# Substitutions in a minibinder against an AraC family regulator

The target is an AraC family transcriptional regulator from Erwiniaceae, possibly a single domain of it.

Target sequence: MDEEQKLILLCGELLEMPALLQRSDEQKIDVVIEYLREYLSVKPQLEMLAQLVGMSNYHLVRFFIRHTGMPPLQYHIQLRLHHTRDLLRKNVHPLDAAIMLGFYDQSHFINAFRKVMGTTPHHYASQVRSGNHKLPVP

The site is mostly helical. One stretch of the target presents Val31, Tyr35 and Tyr39 alongside acidic Glu34 and Glu38, and another presents Met48, Gln51, Leu52 and Val53. The binder has 73 residues and meets this surface mainly through helices 1 and 4.

Starting binder sequence: SSAGLSRDQRKLLLLARILRVAGRISEEDYRELVRLVKEKGISKEQFLDAAKRALRRAGNADAFPFLEEAVRQ

The two are predicted to dock like this:
């Protein structure tokens, strides 16, 4: 690696210093989060999100993890699961809720919901119908 | 107040705000896009045309394909 490449890499590390990069990048990450919330049923395209806010895919993912603790696509799954829970509390059938939120694979939906909520979607829905007040709240 | 805004209007306003936050359009063009959506109730197609003109004025036409995709969703 020549001296110019070493300088570019060092400058990249300095540009990631928290005070300056975090403030500007934080605003961009906040609007990406708003986008994910508005487009719950649409599979997010990382490249599109990055291009809209003027970041590389690499920087978007890294700054998103710094801001939220997880990658953008995983965060979107979390948003879908929380909205699914709300639909189940309104007595929407679990299969209908999964389809409404863009889950194609029933096994993936059940496993993801259980990982986040601590119970299966069917069990959660049956507890809501029976009036059980000890349902998990993440 | 966003109480009277349709889902489509909320999405268009969000896209305009993303372009402003990213520095891809001027503040003047951002305000005009917001006015067109809130006061004139423009269609998705009309928004796309206006936003593309704003992007072109700012030298950011490279964003066109991604804006088109976001508006269509």
């Amino acid at each position: 690696m020549d001296e110019e490449q070493k300088l570019i890499l060092l400058c990249g590390e300095l540009l990631e210093m928290p005070a300056l990069l975090q403030r500007s990048d934080e605003q961009k990450i906040d609007v990406v989060i708003e986008y994910l919330r508005e487009y719950l049923s649409v599979k997010p395209q990382l490249e599109m999100l990055a291009q809209l806010v003027g970041m590389s895919n690499y920087h978007l993912v890294r700054f998103f993890i710094r801001h939220t603790g997880m990658p953008p696509l995983q965060y979107h799954i979390q948003l879908r699961l929380h909205h699914t829970r709300d639909l189940l509390r309104k007595n929407v059938h679990p299969l209908d809720a999964a389809i409404m939120l863009g889950f194609y694979d029933q096994s993936h939906f059940i496993n993801a919901f259980r990982k986040v909520m601590g119970t299966t979607p069917h069990h959660y829905a049956s507890q809501v119908r029976s009036g059980n007040h000890k349902l998990p709240v993440p | 107040s966003s109480a009277g805004l349709s889902r489509d209007q909320r999405k268009l306003l969000l896209l305009a705000r993303i372009l402003r936050v990213a520095g891809r359009i001027s503040e003047e063009d951002y305000r005009e896009l917001v006015r067109l959506v809130k006061e004139k109730g423009i269609s998705k197609e009309q928004f796309l045309d206006a936003a593309k003109r704003a992007l072109r004025r700012a030298g950011n036409a490279d964003a066109f394909p991604f804006l088109e995709e976001a508006v269509r969703q």

Every structure and binding effect described here is a computational prediction, not a measurement. Each mutant is built from the parent sequence, meaning the best design so far. All substitutions are in the binder, and target residues are identified as such.

## p.Lys11Pro and p.Ala70Pro

Relative to the parent sequence, p.Lys11Pro with p.Ala70Pro makes a far poorer predicted binder. Lys11 in helix 1 lies against target Glu38 and Tyr39, while the backbone of Ala70 in helix 4 hydrogen-bonds to target Tyr39. The mutant has no reliable bound position. Proline lacks a backbone amide hydrogen and may distort either helix.

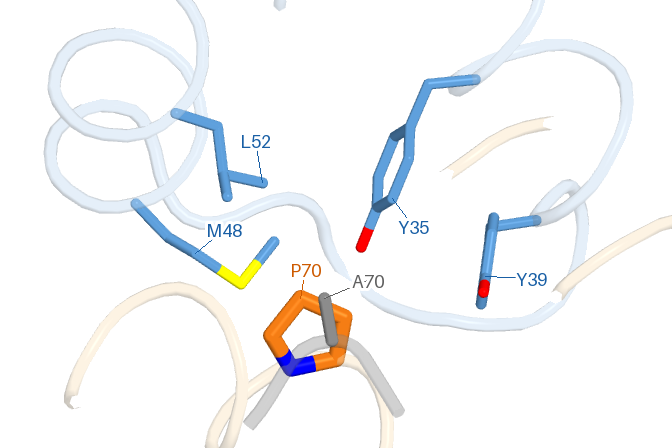
p.Ala70Pro overlaid on the parent pose near target Tyr35, Tyr39, Met48 and Leu52, with the old side chain gray, the new one orange and target residues blue. Only one of the repeated predictions is pictured each time, with dashes for its possible hydrogen bonds; some don't hold up in repeat predictions, and the text doesn't count them.

## p.Arg10Met

For p.Arg10Met, the computed verdict is strongly destabilizing for binding. Arg10 in helix 1 forms a salt bridge with target Glu38, and the mutant cannot be placed with confidence. Methionine is long but neutral, which points to the lost charge pairing as the cause.

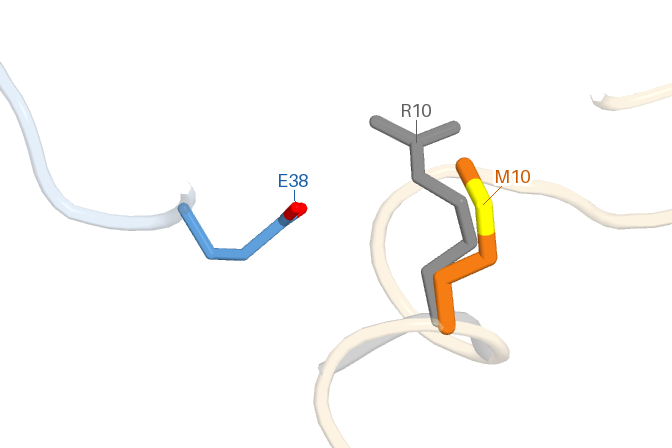
p.Arg10Met overlaid on the parent pose beside target Glu38.

## p.Arg17Lys and p.Glu69Lys

Modelled with the target, the mutant carrying p.Arg17Lys and p.Glu69Lys is seemingly a stronger binder. In helix 1, Lys17 keeps the salt bridge to target Glu34 and adds packing against target Val31. In helix 4, Lys69 retains contact with target Met48 and gains a hydrogen bond to target Gln45. Either could account for the improvement, and both enter the parent sequence.

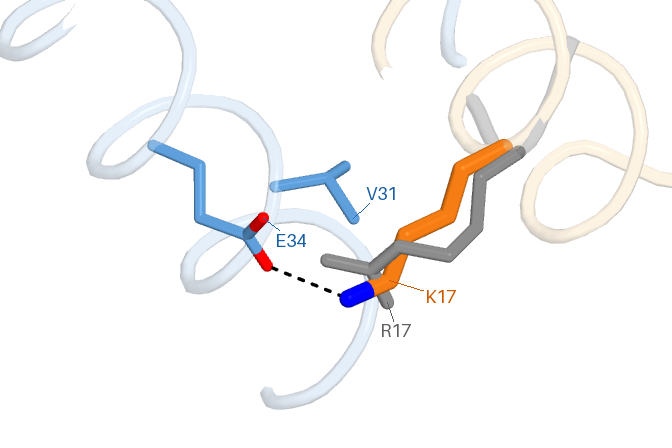
p.Arg17Lys with target Val31 and Glu34.

## p.Val21Arg and p.Arg24Leu

With p.Val21Arg and p.Arg24Leu, predicted binding weakens sharply. Val21 in helix 1 nestles against target Gln27, Lys28 and Val31, and loop residue Arg24 hydrogen-bonds to the backbone of target Gln51 and Leu52. No convincing complex remains. Arg21 may crowd its neighbours or repel target Lys28, while a leucine side chain cannot donate hydrogen bonds.

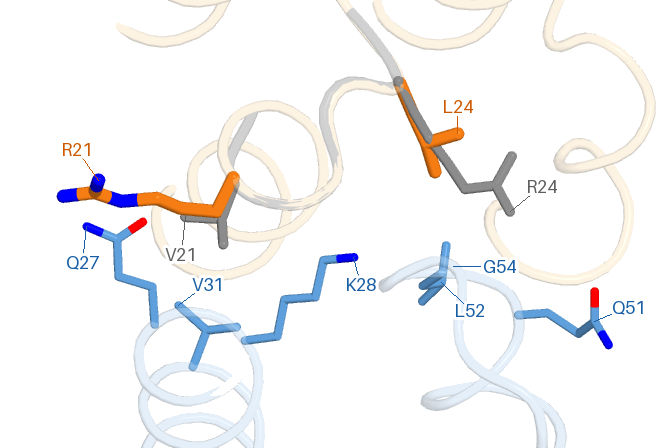
p.Val21Arg and p.Arg24Leu overlaid on the parent pose near target Gln27, Lys28, Val31, Gln51 and Leu52.

## p.Arg10Leu and p.Phe66Tyr

If p.Arg10Leu and p.Phe66Tyr go ahead, the parent sequence is expected to remain much the better binder. The mutant's placement is uncertain. Leu10 cannot form the salt bridge to target Glu38, and Tyr66 adds a hydroxyl where Phe66, in helix 4, rests on target Met48, Gln51 and Leu52. Losing Arg10 could be enough, so the tyrosine's share is unclear.

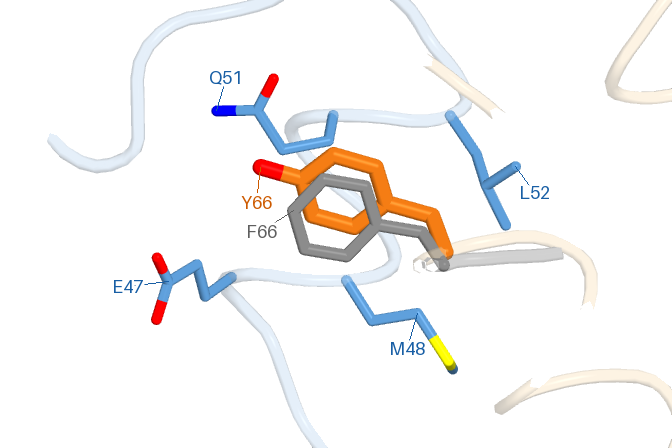
p.Phe66Tyr overlaid on the parent pose near target Glu47, Met48, Gln51 and Leu52.

## p.Ala22Gly and p.Phe66Tyr

The pairing of p.Ala22Gly and p.Phe66Tyr is computed to be strongly destabilizing for binding, leaving no dependable pose. Glycine removes the helix 1 methyl group that meets target Val53. Tyrosine may bury an unpaired hydroxyl near target Met48 and Leu52, but this mutant does not separate the two effects.

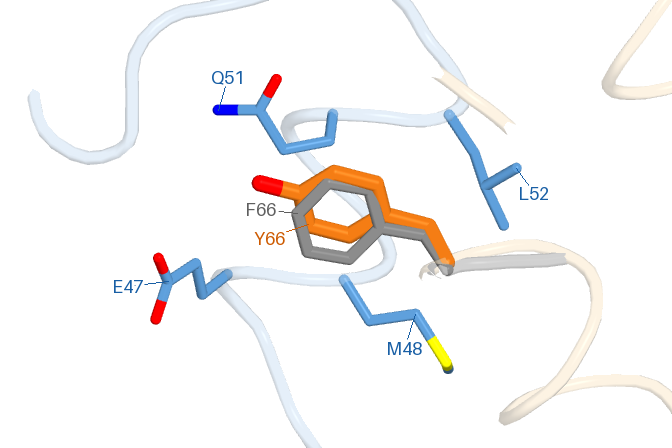
p.Phe66Tyr superimposed on the parent pose, with target Glu47, Met48, Gln51 and Leu52.

## p.Leu67Phe and p.Gln73Phe

The p.Leu67Phe and p.Gln73Phe mutant appears a much weaker binder when modelled. Leu67 in helix 4 only grazes target Leu52, while terminal Gln73 hydrogen-bonds to target Tyr35 and lies against target Tyr39 and Val42. The mutant finds no clear binding position, perhaps because the rings fit poorly or because the glutamine's hydrogen bond is lost.

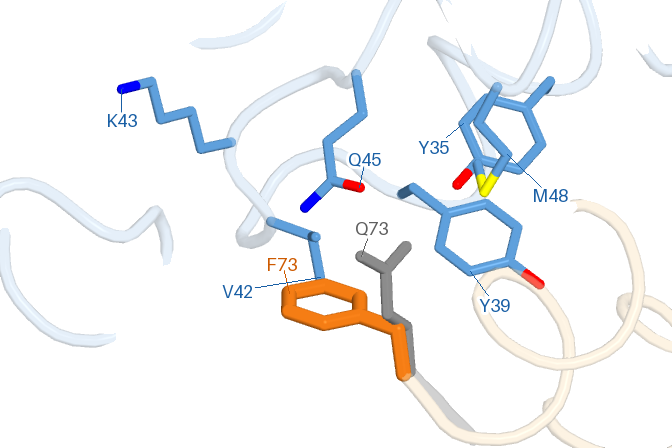
p.Gln73Phe overlaid on the parent pose near target Tyr35, Tyr39 and Val42.

## p.Arg10Asn

Relative to the parent sequence, p.Arg10Asn makes a poorer predicted binder. The salt bridge to target Glu38 gives way to a glancing contact, presumably because asparagine is short and uncharged. The contacts do not explain why it costs less than methionine.

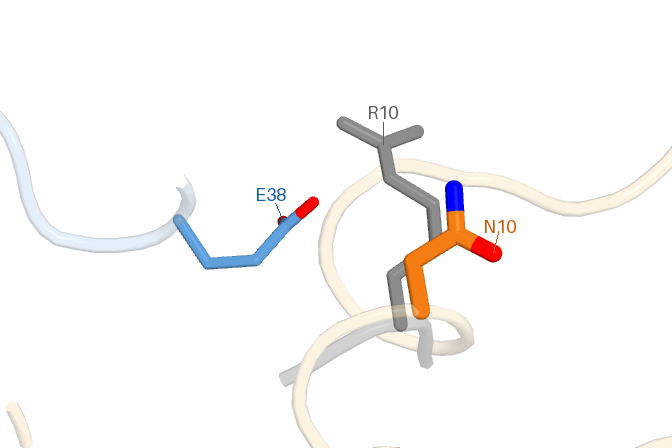
p.Arg10Asn beside target Glu38.

## p.Leu15Phe and p.Asp62Glu

With p.Leu15Phe and p.Asp62Glu, predicted binding improves. Leu15 in helix 1 touches target Tyr35, whereas Phe15 reaches both target Tyr35 and Tyr39. Position 62 in helix 4 makes no consistent target contact before or after. Elsewhere, Ile18 loses its packing with target Tyr35, Phe66 with target Met48, and Gln73 with target Val42. Aromatic packing is the plausible source of the gain, although Phe15 is not tested alone. Both substitutions carry forward.

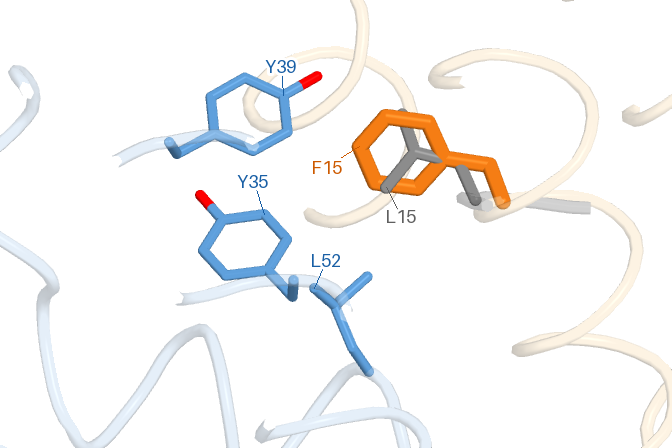
p.Leu15Phe with target Tyr35, Tyr39 and Leu52.

## p.Arg10Tyr and p.Leu14Arg

If p.Arg10Tyr and p.Leu14Arg are introduced, the parent sequence stays far ahead in predicted binding. Arg10 pairs with target Glu38, and Leu14, a turn along helix 1, sits against target Glu34, Tyr35 and Glu38. The mutant has no trustworthy pose. A positive charge at 14 apparently cannot make up for losing both the original salt bridge and the leucine.

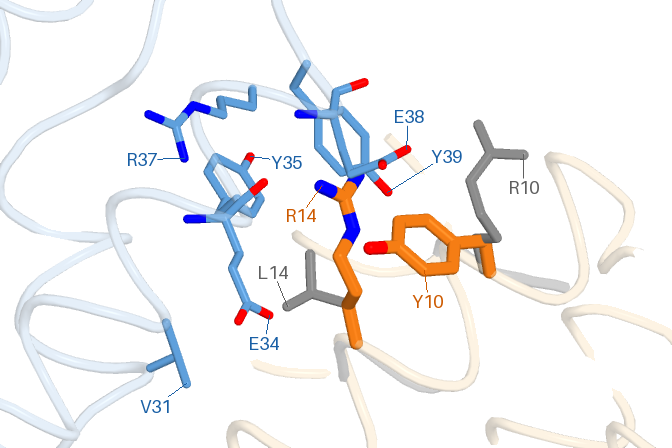
p.Leu14Arg and p.Arg10Tyr overlaid on the parent pose near target Glu34, Tyr35 and Glu38.

## p.Phe66Ser

For p.Phe66Ser, the predicted verdict is strongly destabilizing for binding. In this parent, Phe66 leans only on target Gln51, yet serine leaves the complex poorly defined. A small polar side chain probably cannot cover the same surface, and the ring may also support the binder's own fold.

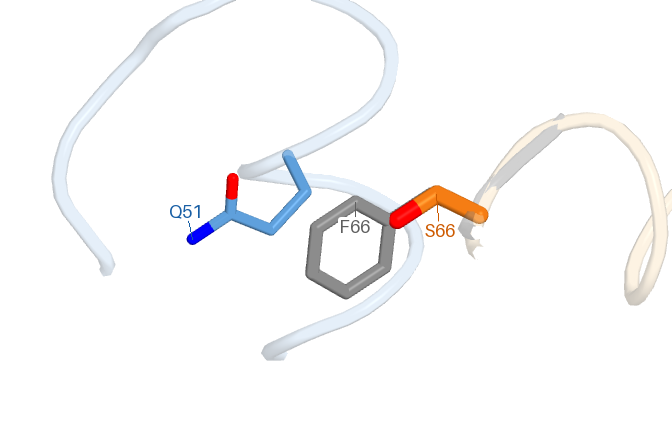
p.Phe66Ser overlaid on the parent pose beside target Gln51.

## p.Ala22Gly

Modelled in complex, the p.Ala22Gly mutant is seemingly a stronger binder. Alanine's packing against target Val53 becomes light contact with target Lys28, Leu52, Val53 and Gly54. Meanwhile Phe66 gains packing with target Glu47 and Met48, and Lys69 with target Gln45. Removing the methyl group may let the binder settle more closely. Gly22 joins the parent sequence. This suggests that Tyr66 is the liability in their earlier pairing, although the background differs.

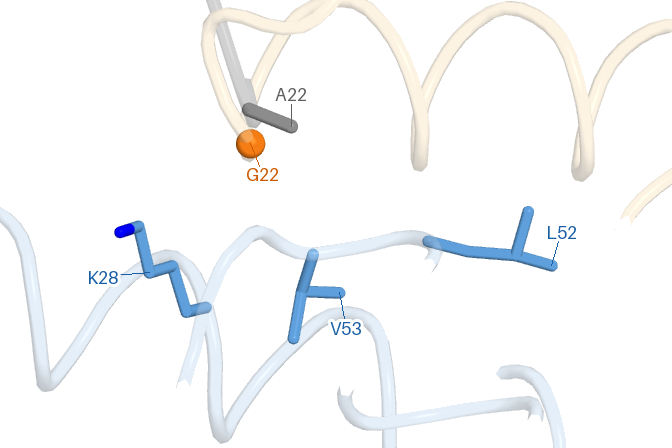
p.Ala22Gly with target Lys28, Leu52 and Val53.

## p.Lys11Arg

With p.Lys11Arg, computed binding improves. Arg11 keeps lysine's packing against target Glu38 and Tyr39, and adds a salt bridge to that glutamate and a hydrogen bond to its backbone. The broad guanidinium group likely helps by engaging side chain and backbone together. Arg11 is retained.

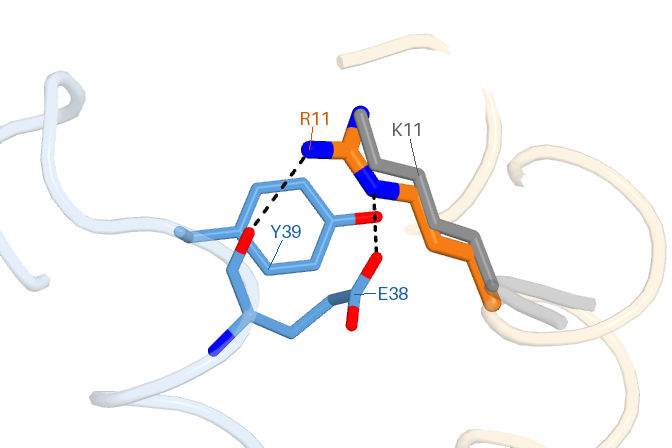
p.Lys11Arg with target Glu38 and Tyr39.

## p.Gly22Ile and p.Arg24Tyr

If p.Gly22Ile and p.Arg24Tyr go ahead, the parent sequence is predicted to be by far the better binder. Gly22 skims the surface around target Val53, while Arg24 hydrogen-bonds to the backbone of target Gln51 and rests on target Gly54. No reliable pose emerges. Isoleucine may obstruct the close approach, and tyrosine may not reproduce arginine's hydrogen bond.

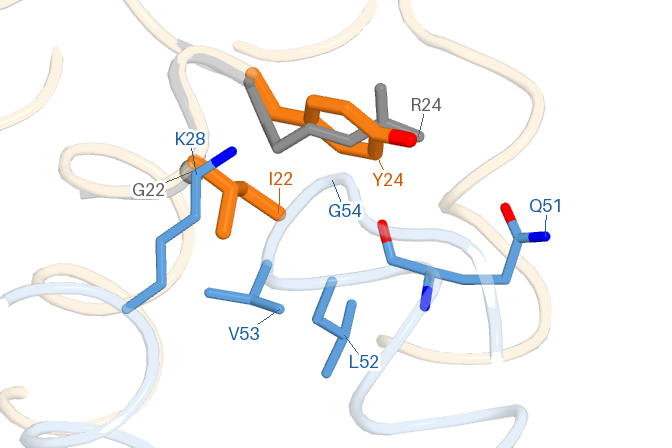
p.Arg24Tyr and p.Gly22Ile overlaid on the parent pose near target Lys28, Gln51, Val53 and Gly54.

## p.Ile18Val and p.Gly22Leu

Relative to the parent sequence, p.Ile18Val with p.Gly22Leu makes a far poorer predicted binder, with no settled placement. Ile18 in helix 1 contacts target Val31, Tyr35 and Leu52 in this parent. Valine may leave a gap there, while Leu22 may crowd target Val53. Neither effect is isolated.

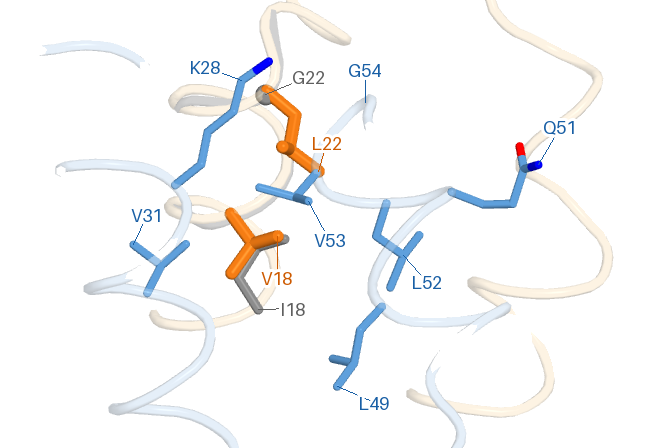
p.Ile18Val and p.Gly22Leu overlaid on the parent pose near target Lys28, Val31, Leu52 and Val53.

## p.Arg10Tyr and p.Arg11Gln

Together, p.Arg10Tyr and p.Arg11Gln are computed to be strongly destabilizing for binding. Both arginines form salt bridges with target Glu38, and both replacements are neutral. That loss probably explains why the mutant lacks a well-defined bound position.

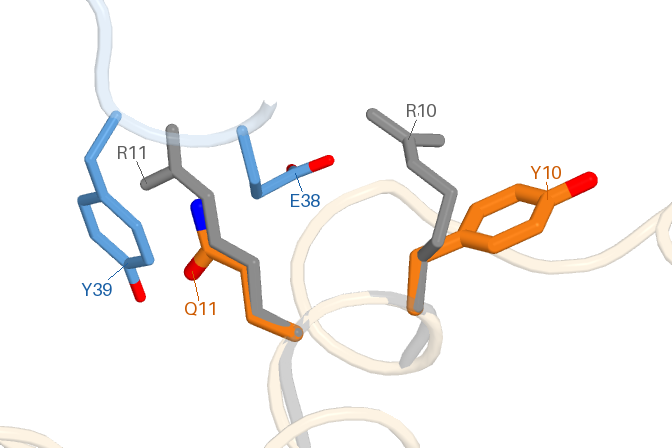
p.Arg11Gln and p.Arg10Tyr overlaid on the parent pose near target Glu38 and Tyr39.

## p.Arg11Tyr and p.Lys17His

The p.Arg11Tyr and p.Lys17His mutant is seemingly a much weaker binder when modelled, and its pose is unresolved. Tyrosine cannot replace the salt bridge from Arg11 to target Glu38. Histidine, shorter than lysine and mostly neutral, is unlikely to sustain the one to target Glu34. Either loss could contribute.

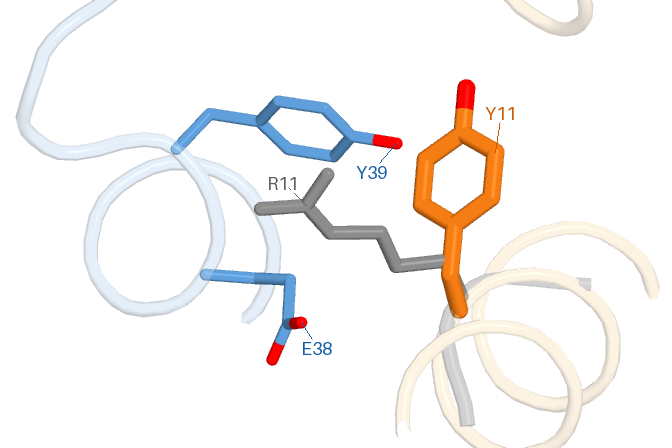
p.Arg11Tyr overlaid on the parent pose near target Glu38 and Tyr39.

## The final design and what the target wants

The best design carries p.Lys11Arg, p.Leu15Phe, p.Arg17Lys, p.Ala22Gly, p.Asp62Glu and p.Glu69Lys, and is predicted to bind far better than the starting design.

Final binder sequence: SSAGLSRDQRRLLLFAKILRVGGRISEEDYRELVRLVKEKGISKEQFLDAAKRALRRAGNAEAFPFLEKAVRQ

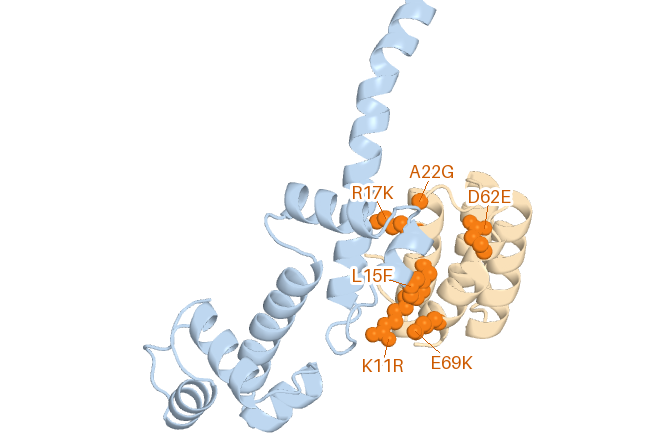
The final complex, with the target pale blue, the binder pale orange and side chains that differ from the start as orange spheres.

The predictions favor a helix 1 that sets positive charges beside a hydrophobic strip. Arg10 and Arg11 pair with target Glu38, and Lys17 with target Glu34. Leu14, Ile18, Leu19 and Val21 together cover target Val31, Tyr35 and Leu52, while aromatic Phe15 spans target Tyr35 and Tyr39. Glycine is favored at 22, with Arg24 nearby donating a hydrogen bond to the backbone of target Gln51.

On helix 4, the favored design has phenylalanine at 66 against target Glu47, Met48 and Gln51, and lysine at 69 reaching target Gln45. Leu67 and Ala70 add nonpolar contact with target Leu52 and Met48, respectively.

The clearest predicted penalties come from neutral replacements for Arg10 and from serine at 66. Paired substitutions also argue, less directly, against prolines in the contact helices, bulk at 22, tyrosine at 66, arginine at 14 or 21, and removing the positive side chains at 11, 17 or 24.